# Shaping an antibody Fv against a DUF38 domain

The starting design is an antibody Fv, a paired VH and VL, set against a largely helical surface of a DUF38 domain-containing protein from Caenorhabditis bovis.

Target sequence: MCFRVIHIFECSTVFNQVNDHLDTVLGFTDILREVYSYEELRIPIEMLETAEEFLDSCLDETNRYIFFMKLLNAERLVYGVEKIYHDTYEIEEPVFI

Starting design: VH: EVQLVESGGGLVQPGGSLRLSCAASGFIFSNYDMSWVRQAPGKGLEWVSVIDPDDSTYYADSVKGRFTISRHNSKNTLYLQMNSLRAEDTAVYYCARYYPKGLVWGQGTTVTVSS VL: DIVMTQSPSFLSASVGDRVTITCRASQGSLRSHAWYQQKPGKAPKLLIYAGGKLQSGVPSRFSGSGSGTEFTLTISSLQPEDFATYYCQQDKKSSRVTFGQGTKLEIK

The predicted pose of the binder on its target:
Amino acid sequence: MCFRVIHIFECSTVFNQVNDHLDTVLGFTDILREVYSYEELRIPIEMLETAEEFLDSCLDETNRYIFFMKLLNAERLVYGVEKIYHDTYEIEEPVFI
Amino acid sequence: EVQLVESGGGLVQPGGSLRLSCAASGFIFSNYDMSWVRQAPGKGLEWVSVIDPDDSTYYADSVKGRFTISRHNSKNTLYLQMNSLRAEDTAVYYCARYYPKGLVWGQGTTVTVSS
Amino acid sequence: DIVMTQSPSFLSASVGDRVTITCRASQGSLRSHAWYQQKPGKAPKLLIYAGGKLQSGVPSRFSGSGSGTEFTLTISSLQPEDFATYYCQQDKKSSRVTFGQGTKLEIK
């Protein structure tokens, strides 16, 4: 992850990977929203909204430590949702980056 | 197929009231944020109000205190109660499903506030 | 209070031209941008959502791109049916309520 990388290009690559992971899990949510109620999906939906806020806040973050912590927090949320979807709704096994 | 059909527009005098309705079909209505967006003649798009699945409501400053958004999930119907209407409220009012990123629109209903 | 500034307000172009419309937001977003096309007397139509995804049924000559606070709509080869007014929107949950002022695209 970015904590073990000091080159700016490599941090940008991990950022893009987390962003792509969020996009994938948002796609699963869109499928589930046509089958399950909002009450069943509320917690996962709120977790993904929080992850998106972390990623958006990275866009103008200049402190590398804070940037990495925001990125890590976003990935933990996305992975948590993907695992909920796998365990509860039979969506594919979570992929942790 | 997602369908949104607005109704309830018409001519009303300043200070009057109207209630707009939007009949929705083709999706699980209760799972989505729903919105009203208006467009005055010859003008751009202006957001009016949003209601989310937990019935929290949000309003543009220009309508706050005068308009009330509501929904009836078992009837798949969105409402906009418009009170204390003013000439500047004259517009086409669109019902829109707030797709998580982007809006899917109805065809609109016209409200004219004139003496 | 998100402010969306769209430019240009008017664009005159010929069939076959590549055109670009720019929208700037006061707050950045990766995927909370949308573009709409509106023809006279019709409801707006979603073209681009989620920071660049093409809505079903929209021709591939339309594309959206951008990062942070600046987003663009590009039409790679303008067709006669593309003359319309275009609106951008940021639909981020915390600021979901802002449209650009519009760009009227006319035939030269």
């Amino acid at each position: 992850m970015c904590f073990r990388v000091i080159h700016i290009f490599e941090c940008s690559t991990v950022f893009n990977q987390v962003n792509d992971h969020l996009d994938t899990v948002l796609g699963f949510t869109d499928i589930l929203r046509e089958v399950y109620s909002y009450e069943e999906l509320r917690i996962p939906i709120e977790m993904l909204e929080t992850a998106e806020e972390f990623l958006d806040s990275c866009l103008d973050e200049t402190n590398r430590y804070i940037f990495f912590m925001k990125l890590l927090n976003a990935e933990r949320l996305v992975y948590g949702v993907e695992k909920i979807y796998h365990d509860t709704y039979e969506i594919e096994e979570p992929v942790f980056i | 197929e997602v369908q949104l059909v607005e109704s309830g527009g018409g001519l009303v005098q300043p200070g009057g009231s109207l209630r707009l309705s939007c009949a929705a079909s083709g999706f699980i209505f209760s799972n989505y944020d729903m919105s009203w967006v208006r467009q005055a003649p010859g003008k751009g798009l202006e957001w009016v109000s949003v209601i989310d699945p937990d019935d929290s409501t949000y309003y543009a400053d220009s309508v706050k205190g005068r308009f009330t958004i509501s929904r009836h999930n078992s009837k798949n119907t969105l409402y906009l109660q418009m009170n204390s209407l003013r000439a500047e409220d004259t517009a086409v009012y669109y019902c829109a499903r707030y797709y998580p990123k982007g809006l899917v629109w109805g065809q609109g209903t016209t409200v004219t506030v004139s003496s | 209070d998100i402010v969306m500034t769209q430019s240009p307000s008017f664009l005159s172009a010929s069939v076959g031209d590549r055109v670009t419309i720019t929208c700037r937001a006061s707050q950045g977003s990766l995927r909370s941008h949308a573009w709409y096309q509106q023809k006279p007397g019709k409801a707006p139509k979603l073209l681009i959502y989620a920071g660049g995804k093409l809505q079903s049924g929209v021709p591939s000559r339309f594309s959206g791109s951008g990062s942070g606070t600046e987003f663009t709509l590009t039409i790679s080869s303008l067709q006669p049916e593309d003359f319309a007014t275009y609106y951008c929107q940021q639909d981020k949950k915390s600021s979901r309520v802002t449209f650009g002022q519009g760009t009227k695209l006319e035939i030269k």

All structures and outcomes here come from comparing computed models, and none has been measured. Numbering runs sequentially along each chain. Binder residues carry a VH or VL label, and unlabelled residues belong to the target.

VH uses CDR-H1 and CDR-H2 to meet the stretch from Arg33 to Tyr38, where a helix ends in a loop, while CDR-H3 reaches Glu52. VL lays CDR-L1 across Phe15, Asn19, Leu22, Leu26, Leu55 and Leu59, and CDR-L3 forms salt bridges with Glu49 and Asp56. Each variant is compared with the working design, the best one so far.

## 1. VH position 28

The first variant has lysine in place of VH Ile28, a CDR-H1 residue that rests against Glu34 and Val35.

It ranks higher and becomes the working design. The lysine packs against Glu34 and hydrogen-bonds to it through its own backbone, while VL Arg31 loses a bond to the Asn19 backbone. A long, positive side chain probably suits this acidic neighbor, although no salt bridge appears.

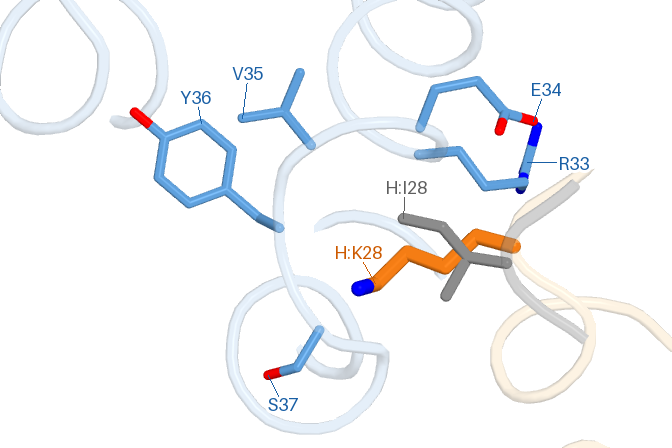
Lysine in place of VH Ile28 near Glu34 and Val35, with the old side chain gray, the new one orange and target residues blue. These views use one predicted model apiece and draw its polar contacts as dashes; the text goes by what most predictions agree on, which may be fewer bonds.

## 2. VH position 32 and VL position 31

Tryptophan goes in place of VH Tyr32, which packs against Arg33 and Glu34 and hydrogen-bonds to the latter. Glutamate goes in place of VL Arg31, which bonds to Asn19, touches Leu22 and Glu52, and now pairs with Asp23.

The calculation strongly disfavors the pair and finds no reliable binding arrangement. Glutamate would bring negative charge among acidic residues, and tryptophan may be too bulky, but their effects cannot be separated.

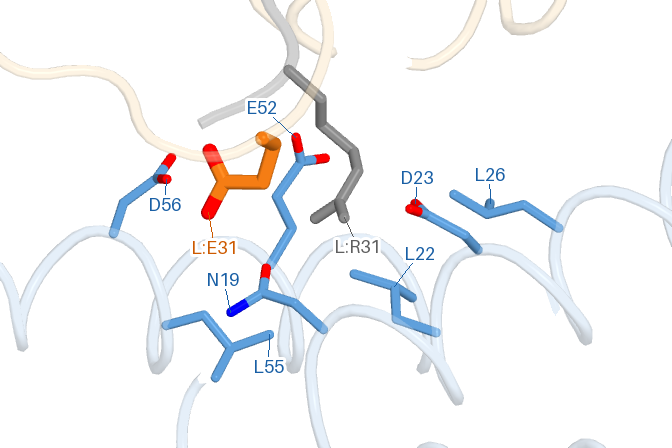
Glutamate in place of VL Arg31, shown with Asn19, Asp23 and Glu52.

## 3. VL position 31

The only mutation is threonine in place of VL Arg31, the CDR-L1 residue spanning Asn19, Leu22, Asp23 and Glu52.

This variant ranks far lower, and its placement on the target is uncertain. Even a neutral replacement is costly, suggesting that arginine's reach and positive charge help hold the interface together.

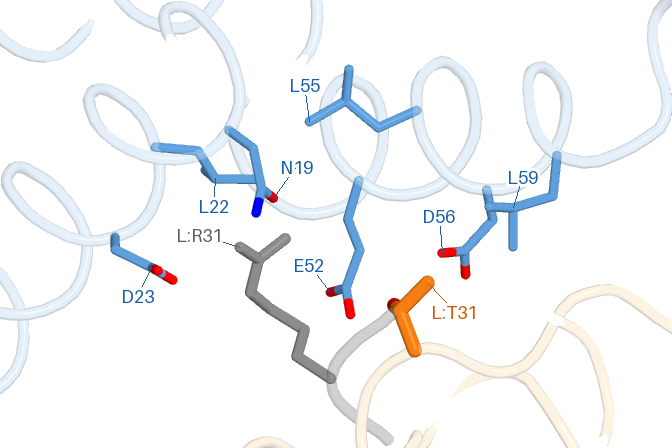
Threonine in place of VL Arg31, overlaid on the earlier pose near Asn19, Asp23 and Glu52.

## 4. VH position 53

Next comes tryptophan in place of VH Pro53, which sits against Tyr38 from CDR-H2.

The ranking falls sharply. Tryptophan contacts Arg42 instead of Tyr38, and VH Lys28 loses its hold on Glu34. The large ring probably shifts VH away from a fit that compact proline allows.

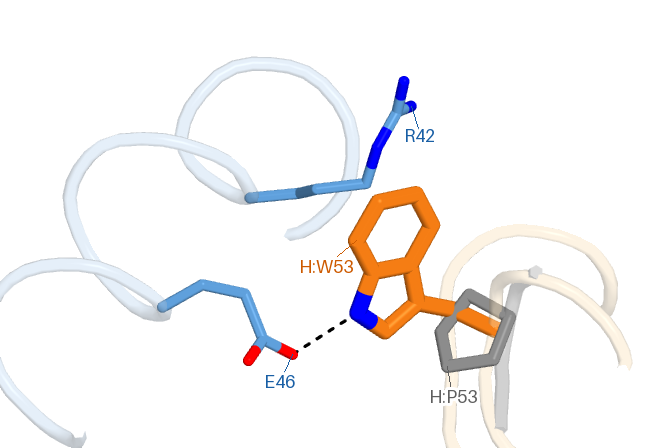
Tryptophan in place of VH Pro53 near Arg42 and Glu46, with the old binder overlaid on the new pose.

## 5. VH positions 28 and 54

This variant carries threonine in place of VH Lys28, which packs and bonds against Glu34, and arginine in place of VH Asp54, which grazes Tyr38.

It is heavily disfavored, with no dependable model of the complex. Threonine may be too short to cover Glu34, and arginine may be repelled by Arg42. Either mutation could be responsible.

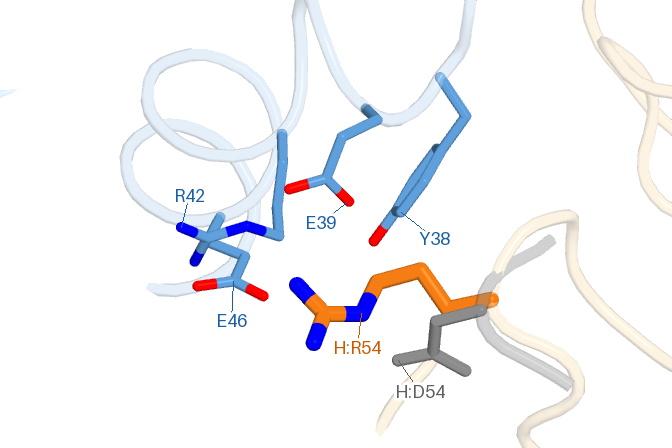
Arginine in place of VH Asp54, shown with Tyr38, Glu39 and Arg42.

## 6. VH position 32 and VL positions 29 and 31

Lysine in place of VH Tyr32 changes the contact with Arg33 and Glu34. It comes with proline in place of VL Ser29, which brushes Asp56 and Leu59, and serine in place of VL Arg31, the partner of Asn19 and Asp23.

Together they rank far lower and leave the docking unresolved. Removing VL Arg31 could be enough, judging by variant 3, so little can be concluded about the other mutations.

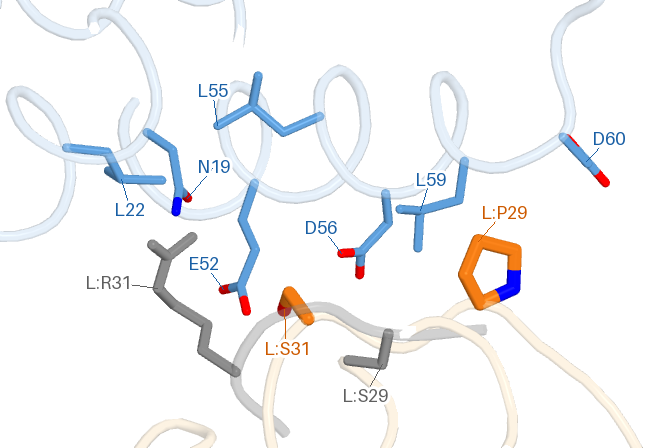
Serine in place of VL Arg31 and proline in place of VL Ser29, overlaid on the earlier pose near Asn19, Glu52, Asp56 and Leu59.

## 7. VH position 28

Here glycine stands in place of VH Lys28, whose backbone bonds to Glu34 as the residue packs against it.

The calculation places this far below the working design, without a trustworthy pose. Glycine could in principle keep a backbone bond, so the likelier costs are lost packing and a more flexible loop. Both isoleucine and lysine offer a substantial side chain here.

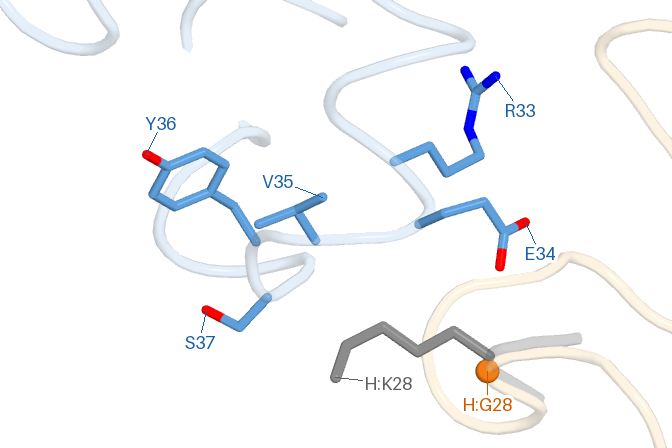
Glycine in place of VH Lys28, overlaid on the earlier pose near Glu34 and Val35.

## 8. VH position 101 and VL position 30

Histidine goes in place of VH Lys101, the CDR-H3 salt-bridge partner of Glu52. Isoleucine goes in place of VL Leu30, which lies against Phe15, Leu55 and Leu59 and bonds to Asp56 through its backbone.

The calculation favors this variant, and both mutations enter the working design. Histidine hydrogen-bonds to Glu52 and packs against it, while isoleucine keeps leucine's contacts. VH Tyr99 gains packing and a hydrogen bond with Asp30, though VL Lys93 loses its salt bridge to Glu49. A better seating of CDR-H3 may explain the gain, but neither mutation is tested alone.

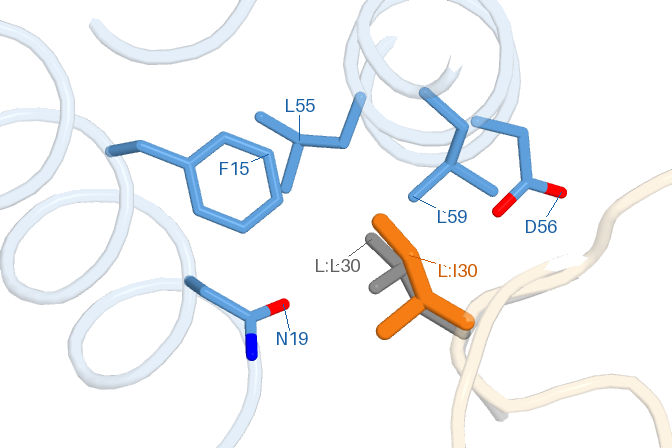
Isoleucine in place of VL Leu30, shown with Phe15, Leu55, Asp56 and Leu59.

## 9. VH positions 31 and 54

Arginine is put in place of VH Asn31, which hydrogen-bonds to the backbone of Arg33, Tyr36 and Tyr38. Asparagine is put in place of VH Asp54, at the edge of Tyr38.

The result ranks lower. VH Asn54 packs against Tyr38, but VH Arg31 keeps only the bonds to Arg33 and Tyr36. VH Lys28 loses its bond to Glu34, and VH Tyr32 its packing there. A short amide plausibly fits this loop better than arginine, although the second mutation clouds the comparison.

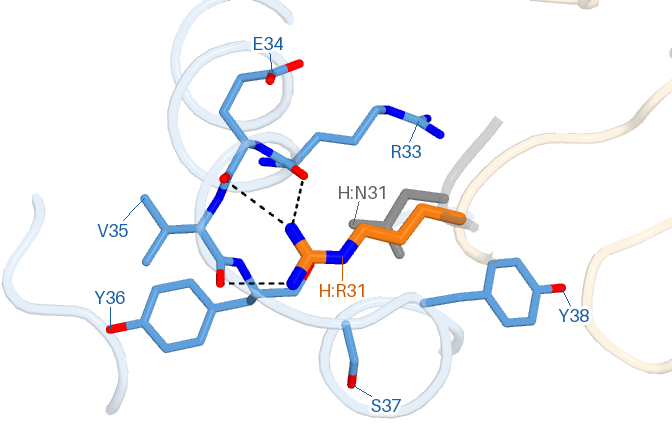
Arginine in place of VH Asn31 beside the target stretch from Arg33 to Tyr38.

## 10. VL position 31

This variant has proline in place of VL Arg31, which still contacts Asn19, Leu22, Asp23 and Glu52.

It is strongly disfavored, and no convincing pose emerges. Proline may distort the loop, but threonine fares similarly, so the missing arginine side chain is the simpler explanation.

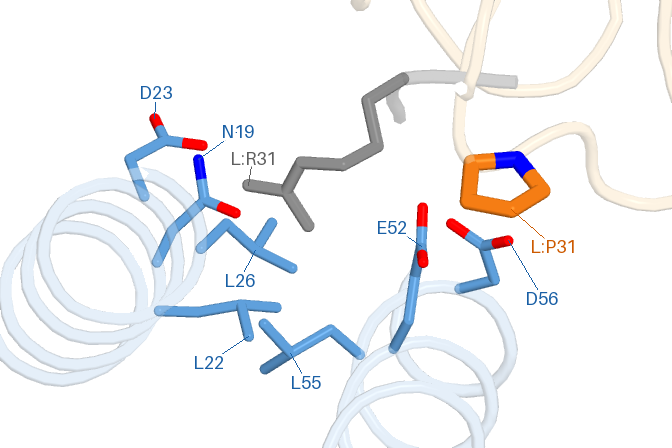
Proline in place of VL Arg31, overlaid on the earlier pose near Asn19, Leu22, Asp23 and Glu52.

## 11. VH position 100 and VL positions 29 and 30

Arginine goes in place of VH Pro100, which has no steady target contact, and in place of VL Ser29, which lightly touches Asp56 and Leu59. Leucine returns in place of VL Ile30 against Phe15, Leu55 and Leu59.

The ranking is essentially unchanged, so the working design stays. VH Arg100 forms salt bridges with Asp23 and Asp30 and touches Leu26, while VL Arg29 pairs with Glu53 and Asp56. VL Leu30 keeps Phe15 and Leu59 but not Leu55. The contacts do not explain why these added charge pairs bring no gain.

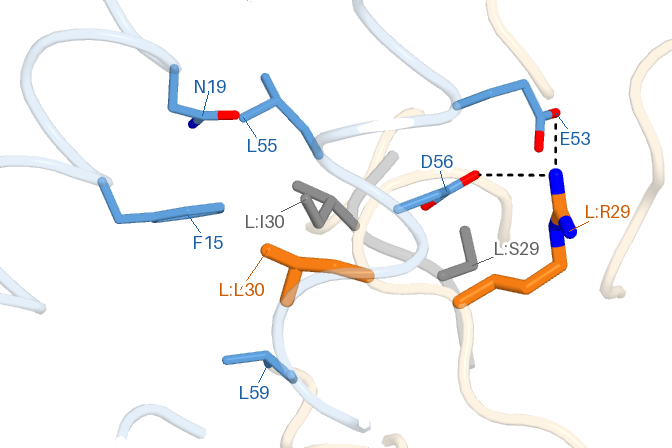
Leucine in place of VL Ile30 and arginine in place of VL Ser29, shown with Phe15, Glu53, Asp56 and Leu59.

## 12. VH positions 98 and 100 and VL position 30

This variant has histidine in place of VH Tyr98 and arginine in place of VH Pro100, two CDR-H3 sites without steady target contact. It also has leucine in place of VL Ile30, on the patch of Phe15, Leu55 and Leu59.

It ranks higher, and all three mutations are carried forward. VH Arg100 bridges Asp23 and Asp30 and packs against Leu26, and VL Leu30 covers the whole hydrophobic patch. VL Lys93 regains Glu49, while VL Arg31 gives up Asp23. VH His98 makes no steady contact.

Arginine suits the acidic helix, but variant 11 has it too. The difference lies in adding VH His98, keeping VL Ser29, or both, perhaps through an effect on loop shape.

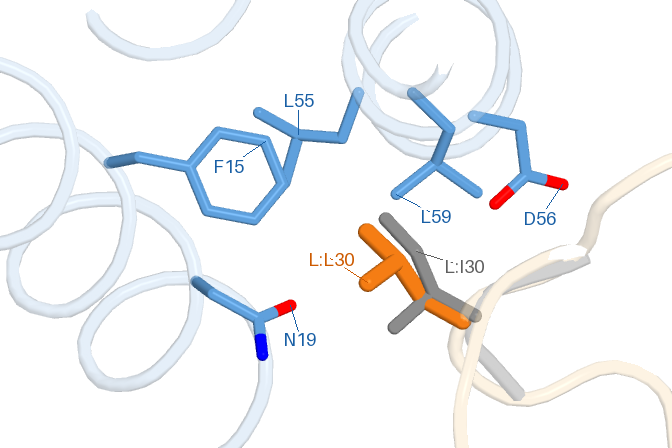
Leucine in place of VL Ile30, shown with Phe15, Leu55, Asp56 and Leu59.

## 13. VH position 32

The single mutation is valine in place of VH Tyr32, which lies against Arg33 and Glu34 and hydrogen-bonds to Glu34.

The calculation disfavors it. Valine scarcely reaches Arg33, and a new salt bridge from VH Arg97 to Glu34 does not compensate. Tyrosine's ring and hydroxyl probably supply packing and bonding that a small hydrophobic residue cannot.

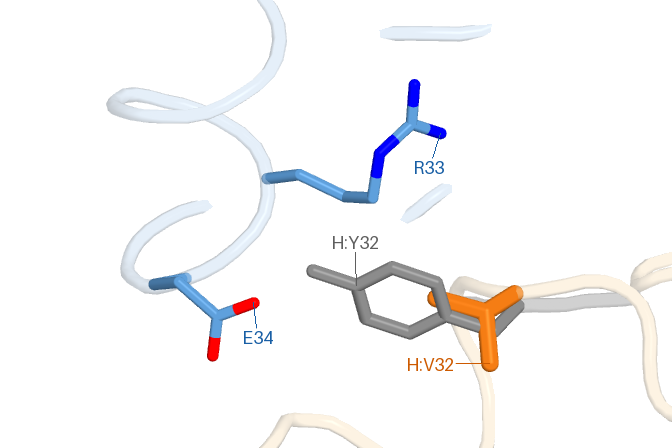
Valine in place of VH Tyr32, shown with Arg33 and Glu34.

## 14. VH positions 54 and 102 and VL position 29

Glutamate goes in place of VH Asp54, which skims Tyr38, and alanine in place of VH Gly102, which has no steady contact. Arginine goes in place of VL Ser29, on the fringe of Asp56 and Leu59.

The variant ranks about level and is not adopted. VH Glu54 packs against Tyr38 but approaches the like-charged Glu46, and VH Ala102 makes no steady contact. VL Arg29 reaches His7, Phe9, Leu59 and Asp60, while VL Leu30 loses Phe15 and Leu55. Gains at the rim may be offset by losses on the hydrophobic patch.

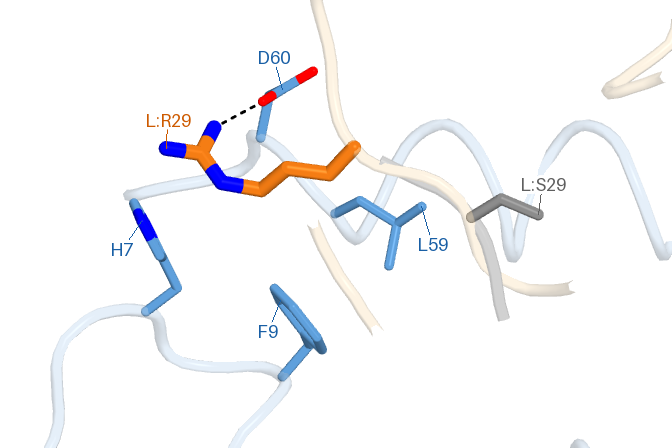
Arginine in place of VL Ser29 near His7, Phe9, Leu59 and Asp60, with the old binder overlaid on the new pose.

## 15. VH position 31 and VL position 53

Glutamine stands in place of VH Asn31, which bonds to the backbone of Arg33, Tyr36 and Tyr38. Arginine stands in place of VL Lys53, a CDR-L2 residue paired with Asp23.

This combination ranks lower. Glutamine still bonds to Arg33 and Tyr36 but loses the Tyr38 backbone, and VL Arg53 only grazes Asp23. VL Arg31 picks up salt bridges to Asp23 and Glu52, while VH Lys28 and VH Tyr32 loosen around Glu34. Both mutations preserve chemical character, suggesting that exact geometry matters at one or both sites.

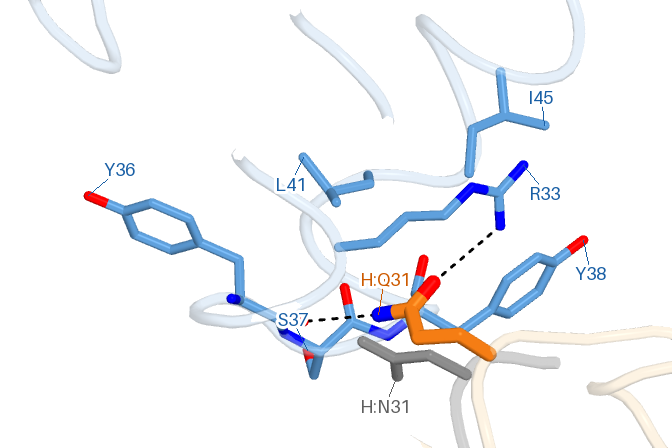
Glutamine in place of VH Asn31, shown with Arg33, Tyr36, Ser37 and Tyr38.

## 16. VH position 54

Phenylalanine is placed alone in place of VH Asp54, which has only slight contact with Tyr38.

The variant is disfavored, even though the ring packs against Tyr38, Glu39 and Arg42. The added contacts do not account for this result, though a hydrophobic ring may be a poor match for such a charged edge.

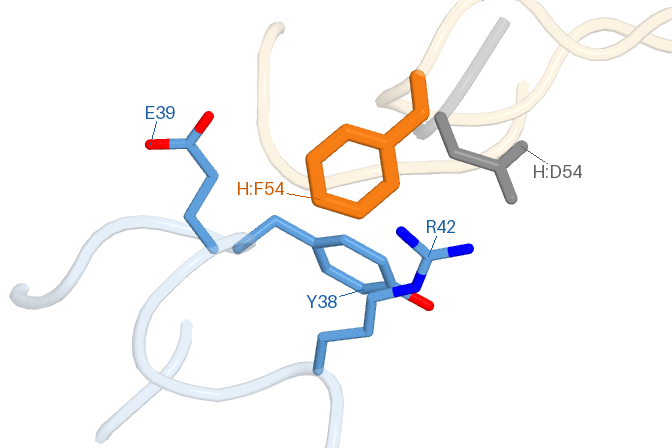
Phenylalanine in place of VH Asp54, shown with Tyr38, Glu39 and Arg42.

## 17. VH position 32 and VL positions 29 and 93

Phenylalanine goes in place of VH Tyr32, the hydrogen-bond partner of Glu34. It is joined by glycine in place of VL Ser29, beside Asp56 and Leu59, and glutamine in place of VL Lys93, which pairs with Glu49.

The set ranks far lower. Phenylalanine keeps the packing against Arg33 and Glu34 but lacks the hydrogen bond. Glutamine gives up Glu49 and merely brushes Glu53, glycine hardly touches Leu59, and VL Leu30 slips off Phe15 and Leu55. These losses probably add up, and no single mutation can be blamed.

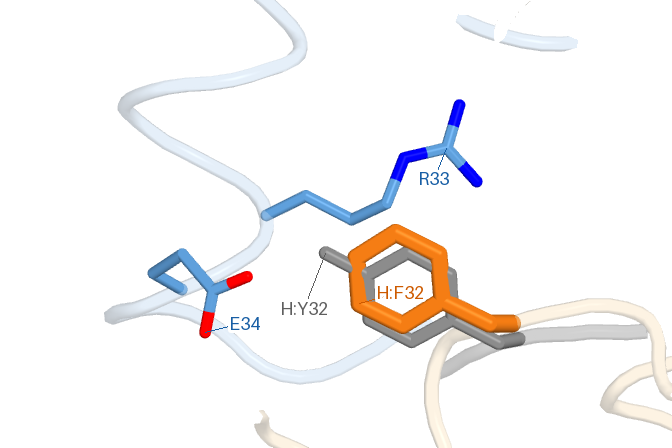
Phenylalanine in place of VH Tyr32, shown with Arg33 and Glu34.

## The final design and what the target prefers

Variant 12 is the best overall. It ranks far above the starting design, and its interface is predicted with confidence. It carries VH Lys28, VH His98, VH Arg100 and VH His101, while VL is back to its starting sequence.

Final design: VH: EVQLVESGGGLVQPGGSLRLSCAASGFKFSNYDMSWVRQAPGKGLEWVSVIDPDDSTYYADSVKGRFTISRHNSKNTLYLQMNSLRAEDTAVYYCARHYRHGLVWGQGTTVTVSS VL: DIVMTQSPSFLSASVGDRVTITCRASQGSLRSHAWYQQKPGKAPKLLIYAGGKLQSGVPSRFSGSGSGTEFTLTISSLQPEDFATYYCQQDKKSSRVTFGQGTKLEIK

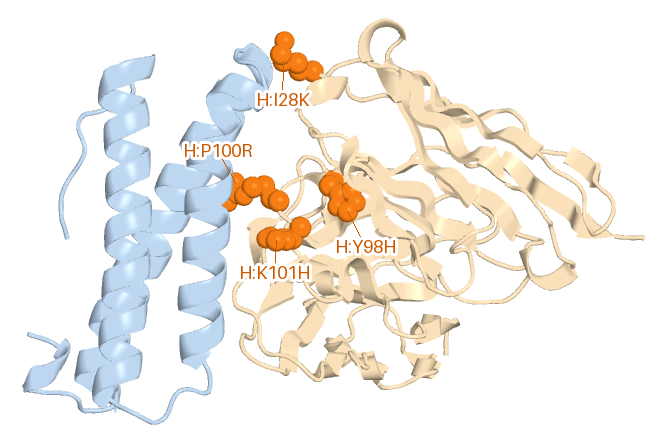
The final complex, with the target pale blue, the binder pale orange and side chains that differ from the start as orange spheres.

The predictions favor positive and hydrogen-bonding side chains across the target's acidic helices. The clearest case is VL Arg31, reaching Asn19, Leu22, Leu26 and Glu52. Around it, VH Arg100 serves Asp23 and Asp30, VH Tyr99 bonds to Asp30, and VH His101 bonds to Glu52. VL Lys53, VL Lys92 and VL Lys93 pair with Asp23, Asp56 and Glu49, respectively. The patch of Phe15, Leu55 and Leu59 accepts leucine or isoleucine at VL position 30.

From Arg33 to Tyr38, the models favor a close fit: lysine at VH position 28, a short amide at 31, tyrosine at 32 and compact proline at 53. They argue against replacing VL Arg31, trimming VH positions 28 or 32, and putting large aromatic rings at VH positions 53 or 54. Extra contacts at the rim bring no predicted benefit in the variants where these central ones give way.